# Fitting a nanobody to the helical surface of SdhE

A protein surface that mixes nonpolar side chains with polar and charged groups makes two demands on a binder. The nonpolar parts must be covered without crowding, and polar groups that give up water need new hydrogen-bonding partners. Here the surface belonged to SdhE, an FAD assembly factor from Gammaproteobacteria, and the binder was a nanobody of 112 residues. All structures and binding effects were estimated by computation, and none has been tested experimentally.

Target sequence: MSIRPEPSKLRWRCRRGTKELDTLTERYLDDHYAAASLAEQCAFAQLLELQDPELYKILTREHVPDDALVKSIVEKINQT

Starting nanobody: EVQLVESGGGLVQAGGSLRLSCVASGIDAYANALAWYRQPPGNERDWVATIYKKYNMTADSVKGRFTVSRDNAKNTLYLQMNSLEPEDTATYYCWDDDNKIWGQGTLVTVSS

Structure prediction before any mutation:
Amino acid sequence: MSIRPEPSKLRWRCRRGTKELDTLTERYLDDHYAAASLAEQCAFAQLLELQDPELYKILTREHVPDDALVKSIVEKINQT
Amino acid sequence: EVQLVESGGGLVQAGGSLRLSCVASGIDAYANALAWYRQPPGNERDWVATIYKKYNMTADSVKGRFTVSRDNAKNTLYLQMNSLEPEDTATYYCWDDDNKIWGQGTLVTVSS
């Protein structure tokens, strides 16, 4: 009985129109989201609400927010 | 010991509103990821909303109608339910994801 936001709606929000953003966010959704804590799932959904330039800076570590959950998400996204 | 106690359920007409409460003991409601789930009659529990620190998330099926919030001074989680529909009929549960603890549930019945 896991917490599952509807992945199709989150996947739609991952489709930003740039290949790098789409790839990074969809990879997290595919590979890490289901096993993440509720807190991390919540933080990921909130990240997808950001505008593309700010999201890009965070996911590529150009900007490192002072938030442990966001840092964890970025670490997982950058692991291949 | 960790306890979650829900209240505020009842019978309400379609289109009506209810506010559910979940009083937490033994944890800091701000520091733990807390969630609302609901179990419609004869069905599995479905996620409704999560709150953790400044983050919150609400299921698409209830977005715009339900709002999760927290009163840190009262260590209490809320679910404001507006524009209720018969399909919202369920037992609503509070969940502490850090400790893996359920509340006992509060029944919401929405009549047409």
């Amino acid at each position: 009985m896991s917490i599952r936001p509807e992945p199709s709606k989150l996947r739609w929000r991952c489709r930003r129109g740039t290949k790098e953003l789409d790839t990074l966010t969809e990879r997290y959704l595919d590979d890490h989201y289901a096993a993440a804590s509720l807190a991390e799932q919540c933080a990921f959904a909130q990240l997808l609400e950001l505008q593309d330039p700010e999201l890009y800076k965070i996911l590529t570590r150009e900007h490192v927010p002072d938030d442990a959950l966001v840092k964890s998400i970025v670490e997982k996204i950058n692991q291949t | 010991e960790v306890q979650l106690v829900e209240s505020g359920g009842g019978l309400v007409q379609a289109g009506g509103s209810l506010r559910l409460s979940c009083v937490a003991s033994g944890i800091d409601a701000y520091a733990n990821a807390l969630a609302w789930y609901r179990q419609p009659p004869g069905n599995e529990r479905d996620w409704v909303a999560t709150i953790y620190k400044k983050y919150n998330m609400t299921a698409d099926s209830v977005k715009g109608r339900f709002t999760v919030s927290r009163d840190n001074a009262k260590n209490t989680l809320y679910l404001q339910m507006n524009s209720l529909e018969p399909e919202d009929t369920a037992t609503y549960y509070c969940w502490d994801d850090d400790n893996k603890i359920w509340g006992q549930g509060t029944l919401v019945t929405v009549s047409s």

Residues are numbered sequentially along each chain, without an antibody numbering scheme. In the starting model, the nanobody's second complementarity-determining region (CDR2) lay against target Leu38, Ala39, Cys42 and their neighbors. Ala33 of CDR1 touched target Ala39, Asp97 of CDR3 met target Leu38, and framework residues faced the target's N-terminal segment. Every replacement below was made in the nanobody, and each design was compared with its parent, the best design up to that point.

## CDR2 and the helix around target Cys42

Tyr52→Arg, in CDR2, was predicted to bind more weakly than the starting nanobody. The tyrosine had rested on target Ala39 and Leu69, whereas the arginine design could not be placed with confidence. A flexible, charged side chain was probably a poor substitute for a ring on these nonpolar residues, so Tyr52 stayed.

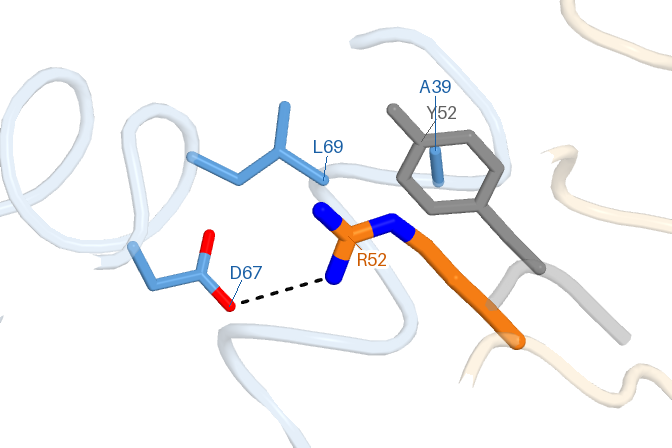
Tyr52→Arg near target Ala39, Asp67 and Leu69, with the old side chain in gray, the new one in orange and target residues in blue. Only one of the repeated predictions is pictured each time, with dashes for its possible hydrogen bonds; the text counts only contacts that most of the models share.

Lys53→Arg/Tyr55→Thr, both in CDR2, gave a better predicted binder and became the parent. Position 53 made no lasting contact with either side chain. Tyr55 had covered target Cys42, Ala43, Gln46 and Leu69 and hydrogen-bonded to Asp67; the smaller threonine touched Cys42 and Gln46 and hydrogen-bonded to the latter. The nanobody also shifted, bringing its Ala33 against target Leu38, Tyr52 against Cys42 and Met57 against Gln41, while giving up some other contacts. A shorter side chain may have allowed this reseating, but neither replacement was tested alone.

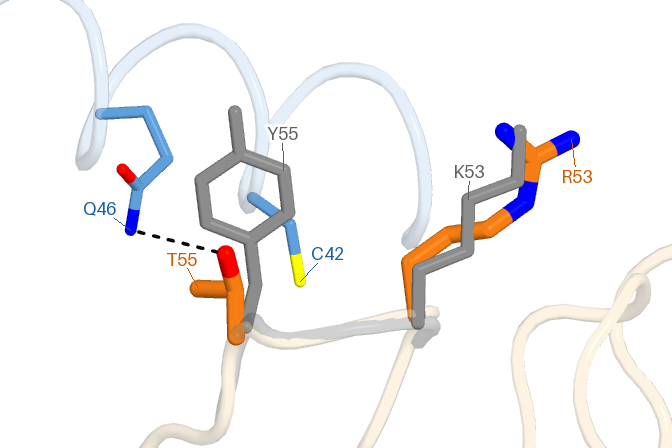
Lys53→Arg/Tyr55→Thr with target Cys42 and Gln46, the old binder laid onto the new pose.

Met57→Leu/Asp97→Glu was predicted to diminish binding greatly and was discarded. In the parent, Met57 of CDR2 had contacted target Pro7, Gln41 and Cys42, while Asp97 had touched target Leu38 and hydrogen-bonded to its backbone. No reliable arrangement emerged for the new complex, and this design alone could not show which replacement was responsible.

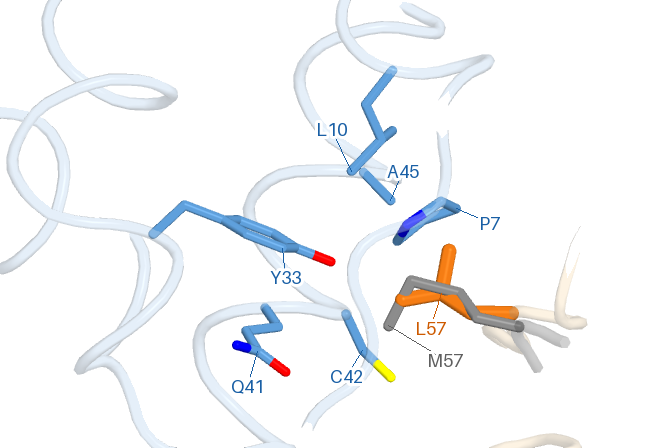
Met57→Leu among target Pro7, Leu10, Tyr33, Gln41, Cys42 and Ala45.

Thr50→Ser, in CDR2, was expected to hurt severely, and threonine was retained. It had lain against target Leu38, and with serine the binding position became uncertain. Removing a methyl group may have loosened the packing in this particular parent.

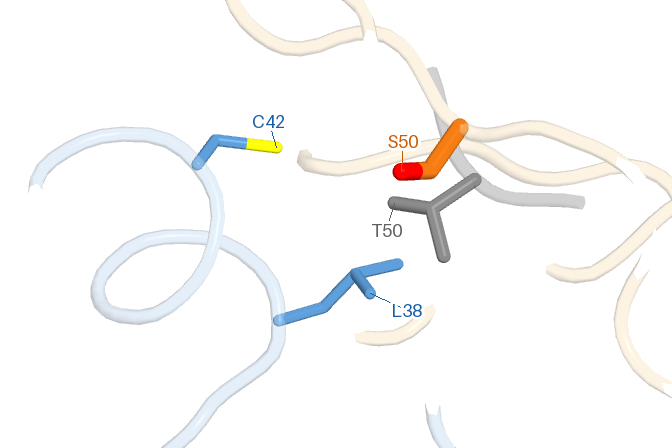
Thr50→Ser beside target Leu38 and Cys42.

Met57→Leu on its own was predicted to bind more tightly and was carried forward. Leucine kept methionine's contacts with target Pro7, Gln41 and Cys42. Its branched, less flexible side chain may have filled the same space at a smaller cost in lost motion. The result also implicated Glu97, alone or in combination, in the earlier paired design.

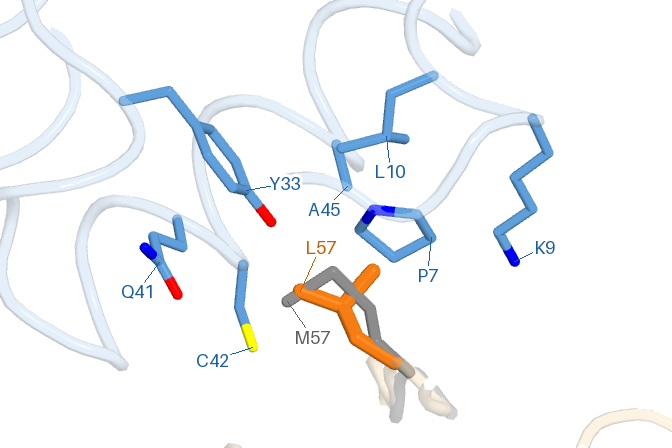
Met57→Leu with target Pro7, Lys9, Leu10, Tyr33, Gln41, Cys42 and Ala45.

Leu57→Phe produced a much poorer predicted binder, so leucine remained. The packing on target Pro7, Gln41 and Cys42 gave way to an ill-defined complex. Both side chains are hydrophobic, which suggested that the rigid ring was too large or the wrong shape for this space.

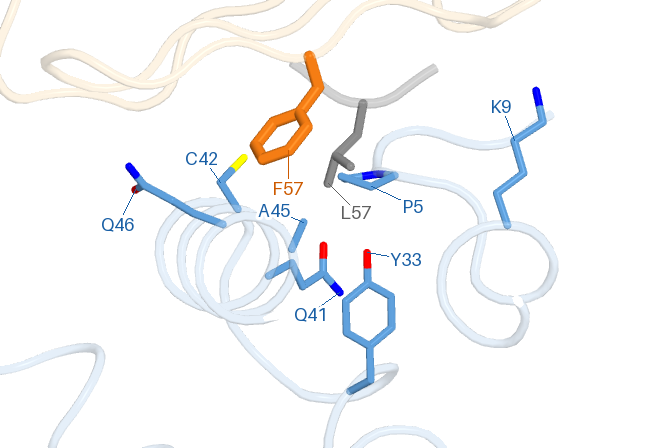
Leu57→Phe with target Pro5, Lys9, Tyr33, Gln41, Cys42, Ala45 and Gln46.

## The surroundings of target Leu38

Tyr30→Asp/Thr50→Ser/Ile51→Val was predicted to boost binding, and all three replacements entered the parent. Position 30, in CDR1, had no persistent target contact before or after. Ser50 touched target Leu38 as threonine had, and Val51 of CDR2 grazed target Leu38 and Cys42, where isoleucine had made no regular contact. Since Ser50 alone had fared badly in an earlier parent, its effect apparently depended on the surrounding sequence. The gain could not be assigned to any one replacement.

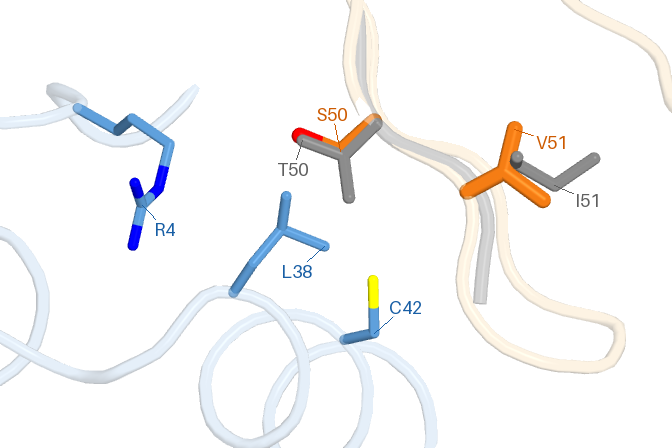
Thr50→Ser/Ile51→Val near target Arg4, Leu38 and Cys42.

Asp97→Glu left predicted binding about the same and was not adopted. In this parent, Asp97 formed a salt bridge with target Arg4 in addition to its packing and backbone hydrogen bond at Leu38. Glutamate preserved these interactions, touched target Ser37 and added a hydrogen bond to the backbone of Ala39. Nanobody Tyr37 and Trp95 also reached target Met1. The extra contacts brought no net benefit, perhaps because a longer side chain costs more to immobilize. Given its earlier showing alongside Leu57, glutamate seemed acceptable only in some backgrounds.

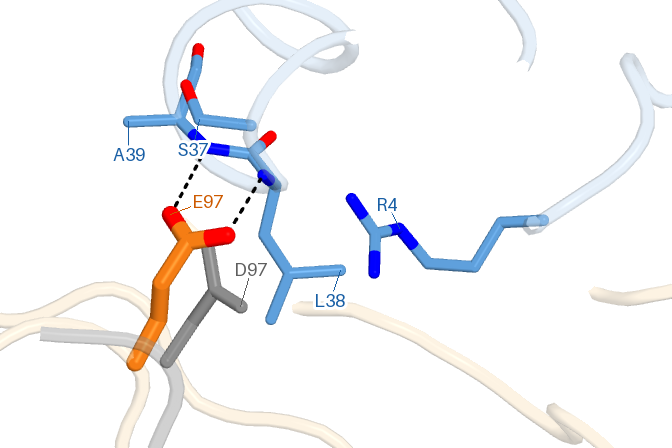
Asp97→Glu with target Arg4, Ser37, Leu38 and Ala39.

Ala33→Trp/Leu57→Val was predicted to bind far more weakly and was set aside. Ala33 had fitted against target Leu38 and Ala39, and Leu57 against Gln41 and Cys42, but the new design had no convincing placement. Tryptophan may have crowded the first site, or valine may have fallen short of the second; the pairing left both possibilities open.

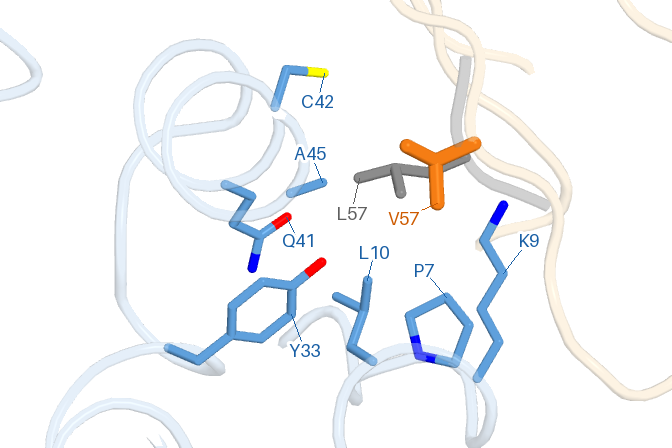
Leu57→Val laid onto the parent's pose, with target Pro7, Lys9, Leu10, Tyr33, Gln41, Cys42 and Ala45.

Ala35→Met/Asp97→Gly was expected to hurt considerably, leaving the parent unchanged. Ala35, in CDR1, had only brushed target Leu38, and methionine added bulk there. Glycine removed the carboxylate that had paired with target Arg4 and accepted a hydrogen bond from the Leu38 backbone. Either change could have accounted for the lack of a well-defined complex.

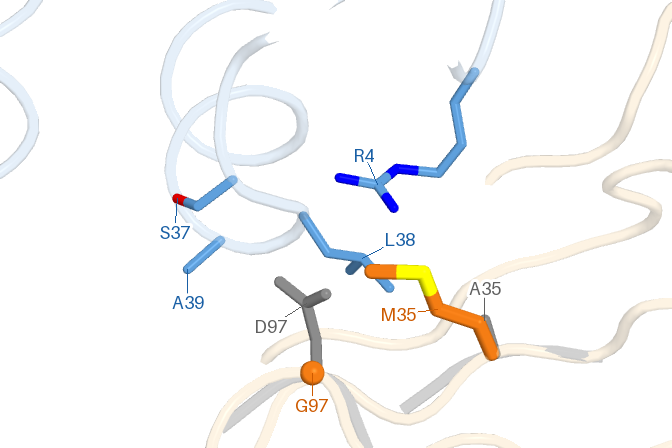
Ala35→Met/Asp97→Gly laid onto the parent's pose, with target Arg4, Ser37, Leu38 and Ala39.

With Ala33→Glu, the nanobody was a much poorer predicted binder, and alanine was kept. Its methyl group had sat against target Leu38 and Ala39, whereas the glutamate design found no dependable position. A larger, charged group probably lacked both room and a compensating partner on this nonpolar patch.

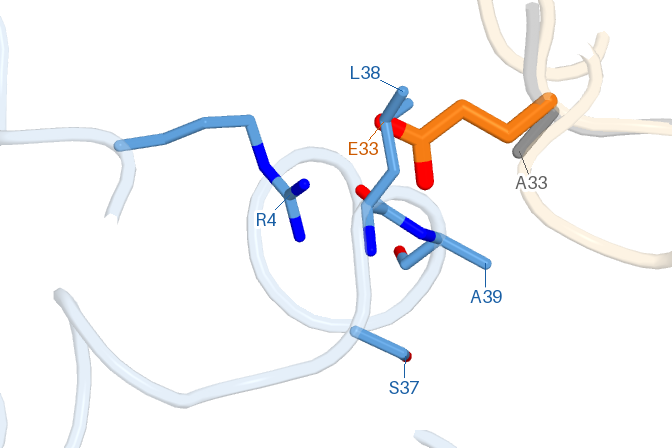
Ala33→Glu laid onto the parent's pose, with target Arg4, Ser37, Leu38 and Ala39.

Thr55→Leu/Asp97→Ile was predicted to diminish binding sharply and was dropped. Thr55 had touched target Cys42 and hydrogen-bonded to Gln46, while Asp97 had engaged target Arg4 and the Leu38 backbone. Hydrocarbon side chains can supply none of these polar interactions. That loss plausibly explained the uncertain placement, although the two positions' shares were unknown.

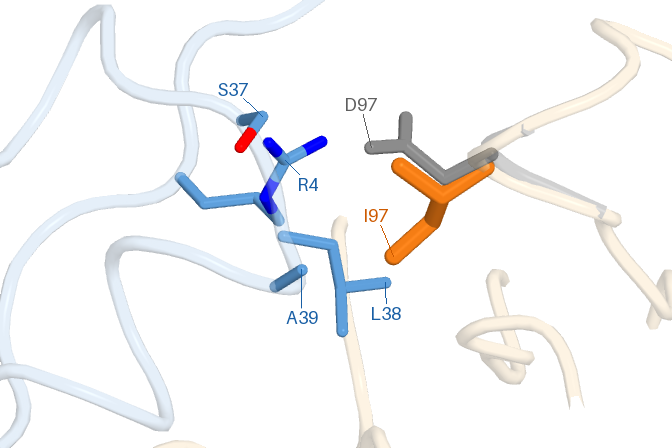
Asp97→Ile laid onto the parent's pose, with target Arg4, Ser37, Leu38 and Ala39.

## The rim of the interface

Thr58→Glu, in CDR2, was predicted to bind much more weakly and was not retained. Threonine had made only glancing contact with target Pro7, and glutamate made no consistent contact at all. So small a difference did not explain so large an effect.

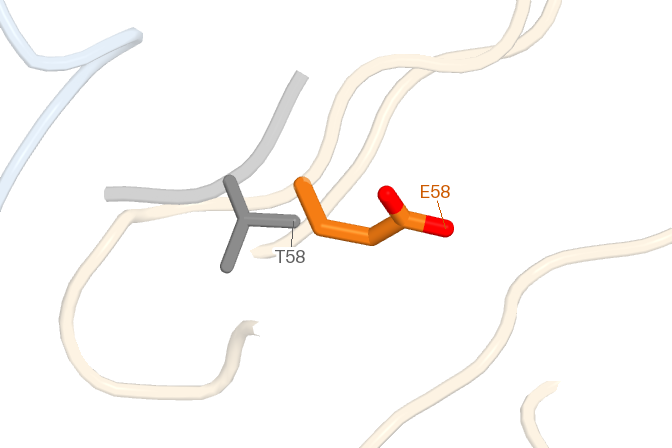
Thr58→Glu, with no target residue close enough to be drawn.

At the same position, Thr58→Tyr was expected to help, and this design became the parent. Tyrosine merely skimmed target Pro7, as threonine had, so the contacts did not account for the gain. An indirect effect on the shape of CDR2, including neighboring Leu57, was one possibility.

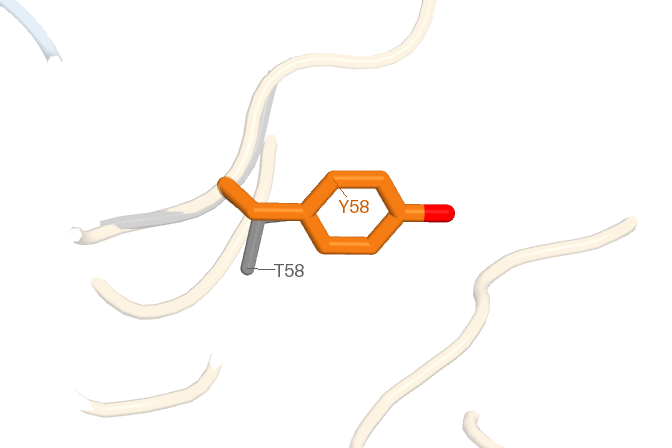
Thr58→Tyr, with no target residue near enough to appear.

Lys100→Gln, in CDR3, made essentially no difference to predicted binding, and lysine stayed. Neither side chain held a contact with the target, consistent with a position where the positive charge mattered little.

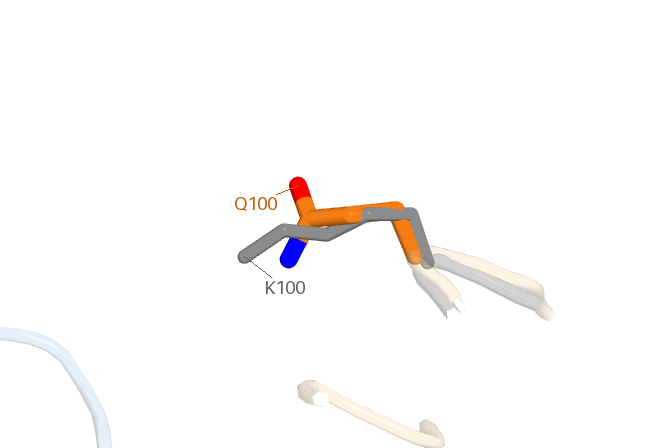
Lys100→Gln, with no target residue within drawing range.

## CDR residues over target Leu38 and Ala39

Leu34→Tyr, in CDR1, gave a far poorer predicted binder and was rejected. Both residues made only marginal contact with target Leu38, which offered no explanation. This position commonly points into a nanobody's core, so tyrosine may have disturbed the support for adjacent Ala33 and Ala35.

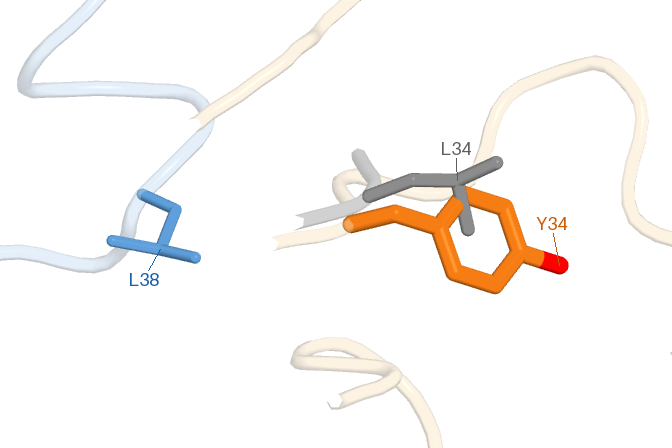
Leu34→Tyr near target Leu38.

Tyr52→His was predicted to bind about as tightly as the parent, which therefore kept tyrosine. Histidine maintained the packing on target Ala39 and Cys42 but no longer reached Leu69. Taken with the arginine design, this suggested that a compact ring over the helix mattered more than the contact with Leu69.

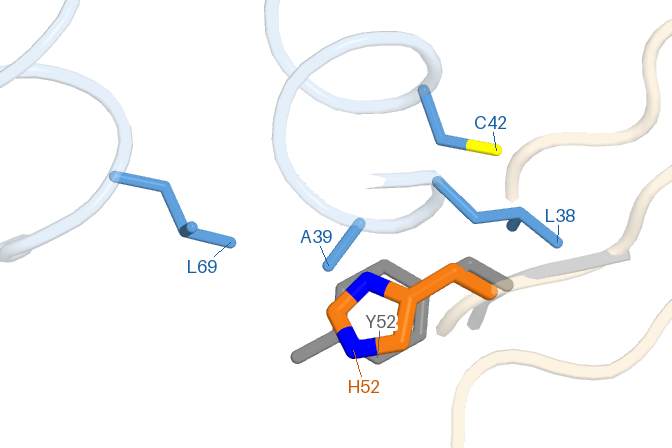
Tyr52→His with target Leu38, Ala39, Cys42 and Leu69.

Asp30→Tyr/Ser50→Thr/Asp98→Asn was predicted to diminish binding substantially and was not carried forward. It restored two starting residues and neutralized a charge in CDR3. Positions 30 and 98 had no sustained target contact in either design, and position 50 still touched target Leu38. However, the unchanged Asp97 lost its salt bridge to target Arg4. That indirect loss may have contributed, but it could not be traced to a single replacement.

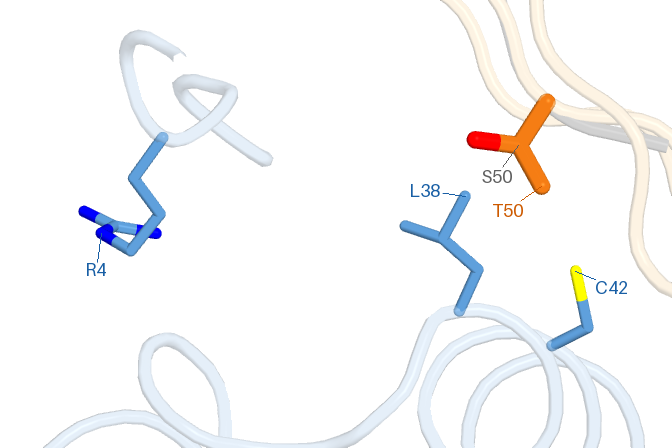
Ser50→Thr near target Arg4, Leu38 and Cys42.

## What the SdhE surface asked of a binder

The best design overall carried Tyr30→Asp/Thr50→Ser/Ile51→Val/Lys53→Arg/Tyr55→Thr/Met57→Leu/Thr58→Tyr. It had a confidently modeled interface and was predicted to bind far more tightly than the starting nanobody.

Final nanobody: EVQLVESGGGLVQAGGSLRLSCVASGIDADANALAWYRQPPGNERDWVASVYRKTNLYADSVKGRFTVSRDNAKNTLYLQMNSLEPEDTATYYCWDDDNKIWGQGTLVTVSS

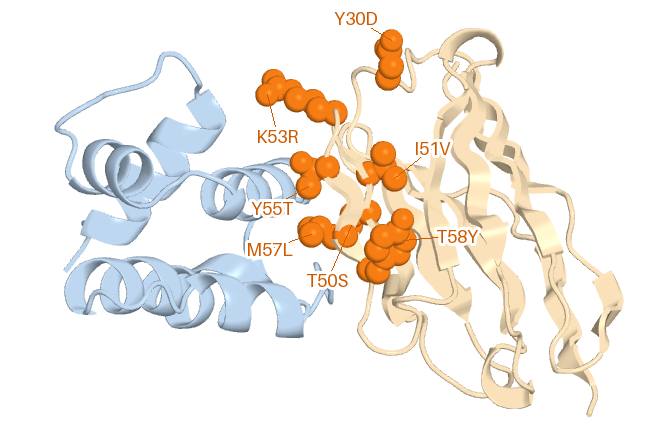
The whole final complex, with the target in pale blue, the binder in pale orange and side chains that differ from the start as orange spheres.

The predictions favored close coverage of target Leu38, Ala39 and Cys42 by side chains of well-matched size. On the nanobody, this meant alanine at 33, a small hydroxyl-bearing residue at 50, a tyrosine or histidine ring at 52, and leucine at 57, which also met target Gln41. Serine at 50 was favored only in company with Asp30 and Val51, and tyrosine was preferred at 58 for reasons the contacts did not reveal.

Polar interactions bordered this patch. Nanobody Thr55 hydrogen-bonded to target Gln46, and a carboxylate at 97, most consistently aspartate, engaged both target Arg4 and the Leu38 backbone. In the framework, Tyr37 hydrogen-bonded to target Arg4, Trp47 lay against Arg4 and Pro7, and Asp60 hydrogen-bonded to Ser8. Nanobody Lys63 remained near the like-charged target Lys9, but none of these framework positions was varied.

The predictions disfavored glutamate at 33 or 58, arginine at 52, tyrosine at 34 and phenylalanine at 57, as well as the combinations that removed the carboxylate at 97. Overall, they favored a snug nonpolar fit with its polar partners preserved, rather than larger side chains or more contacts for their own sake.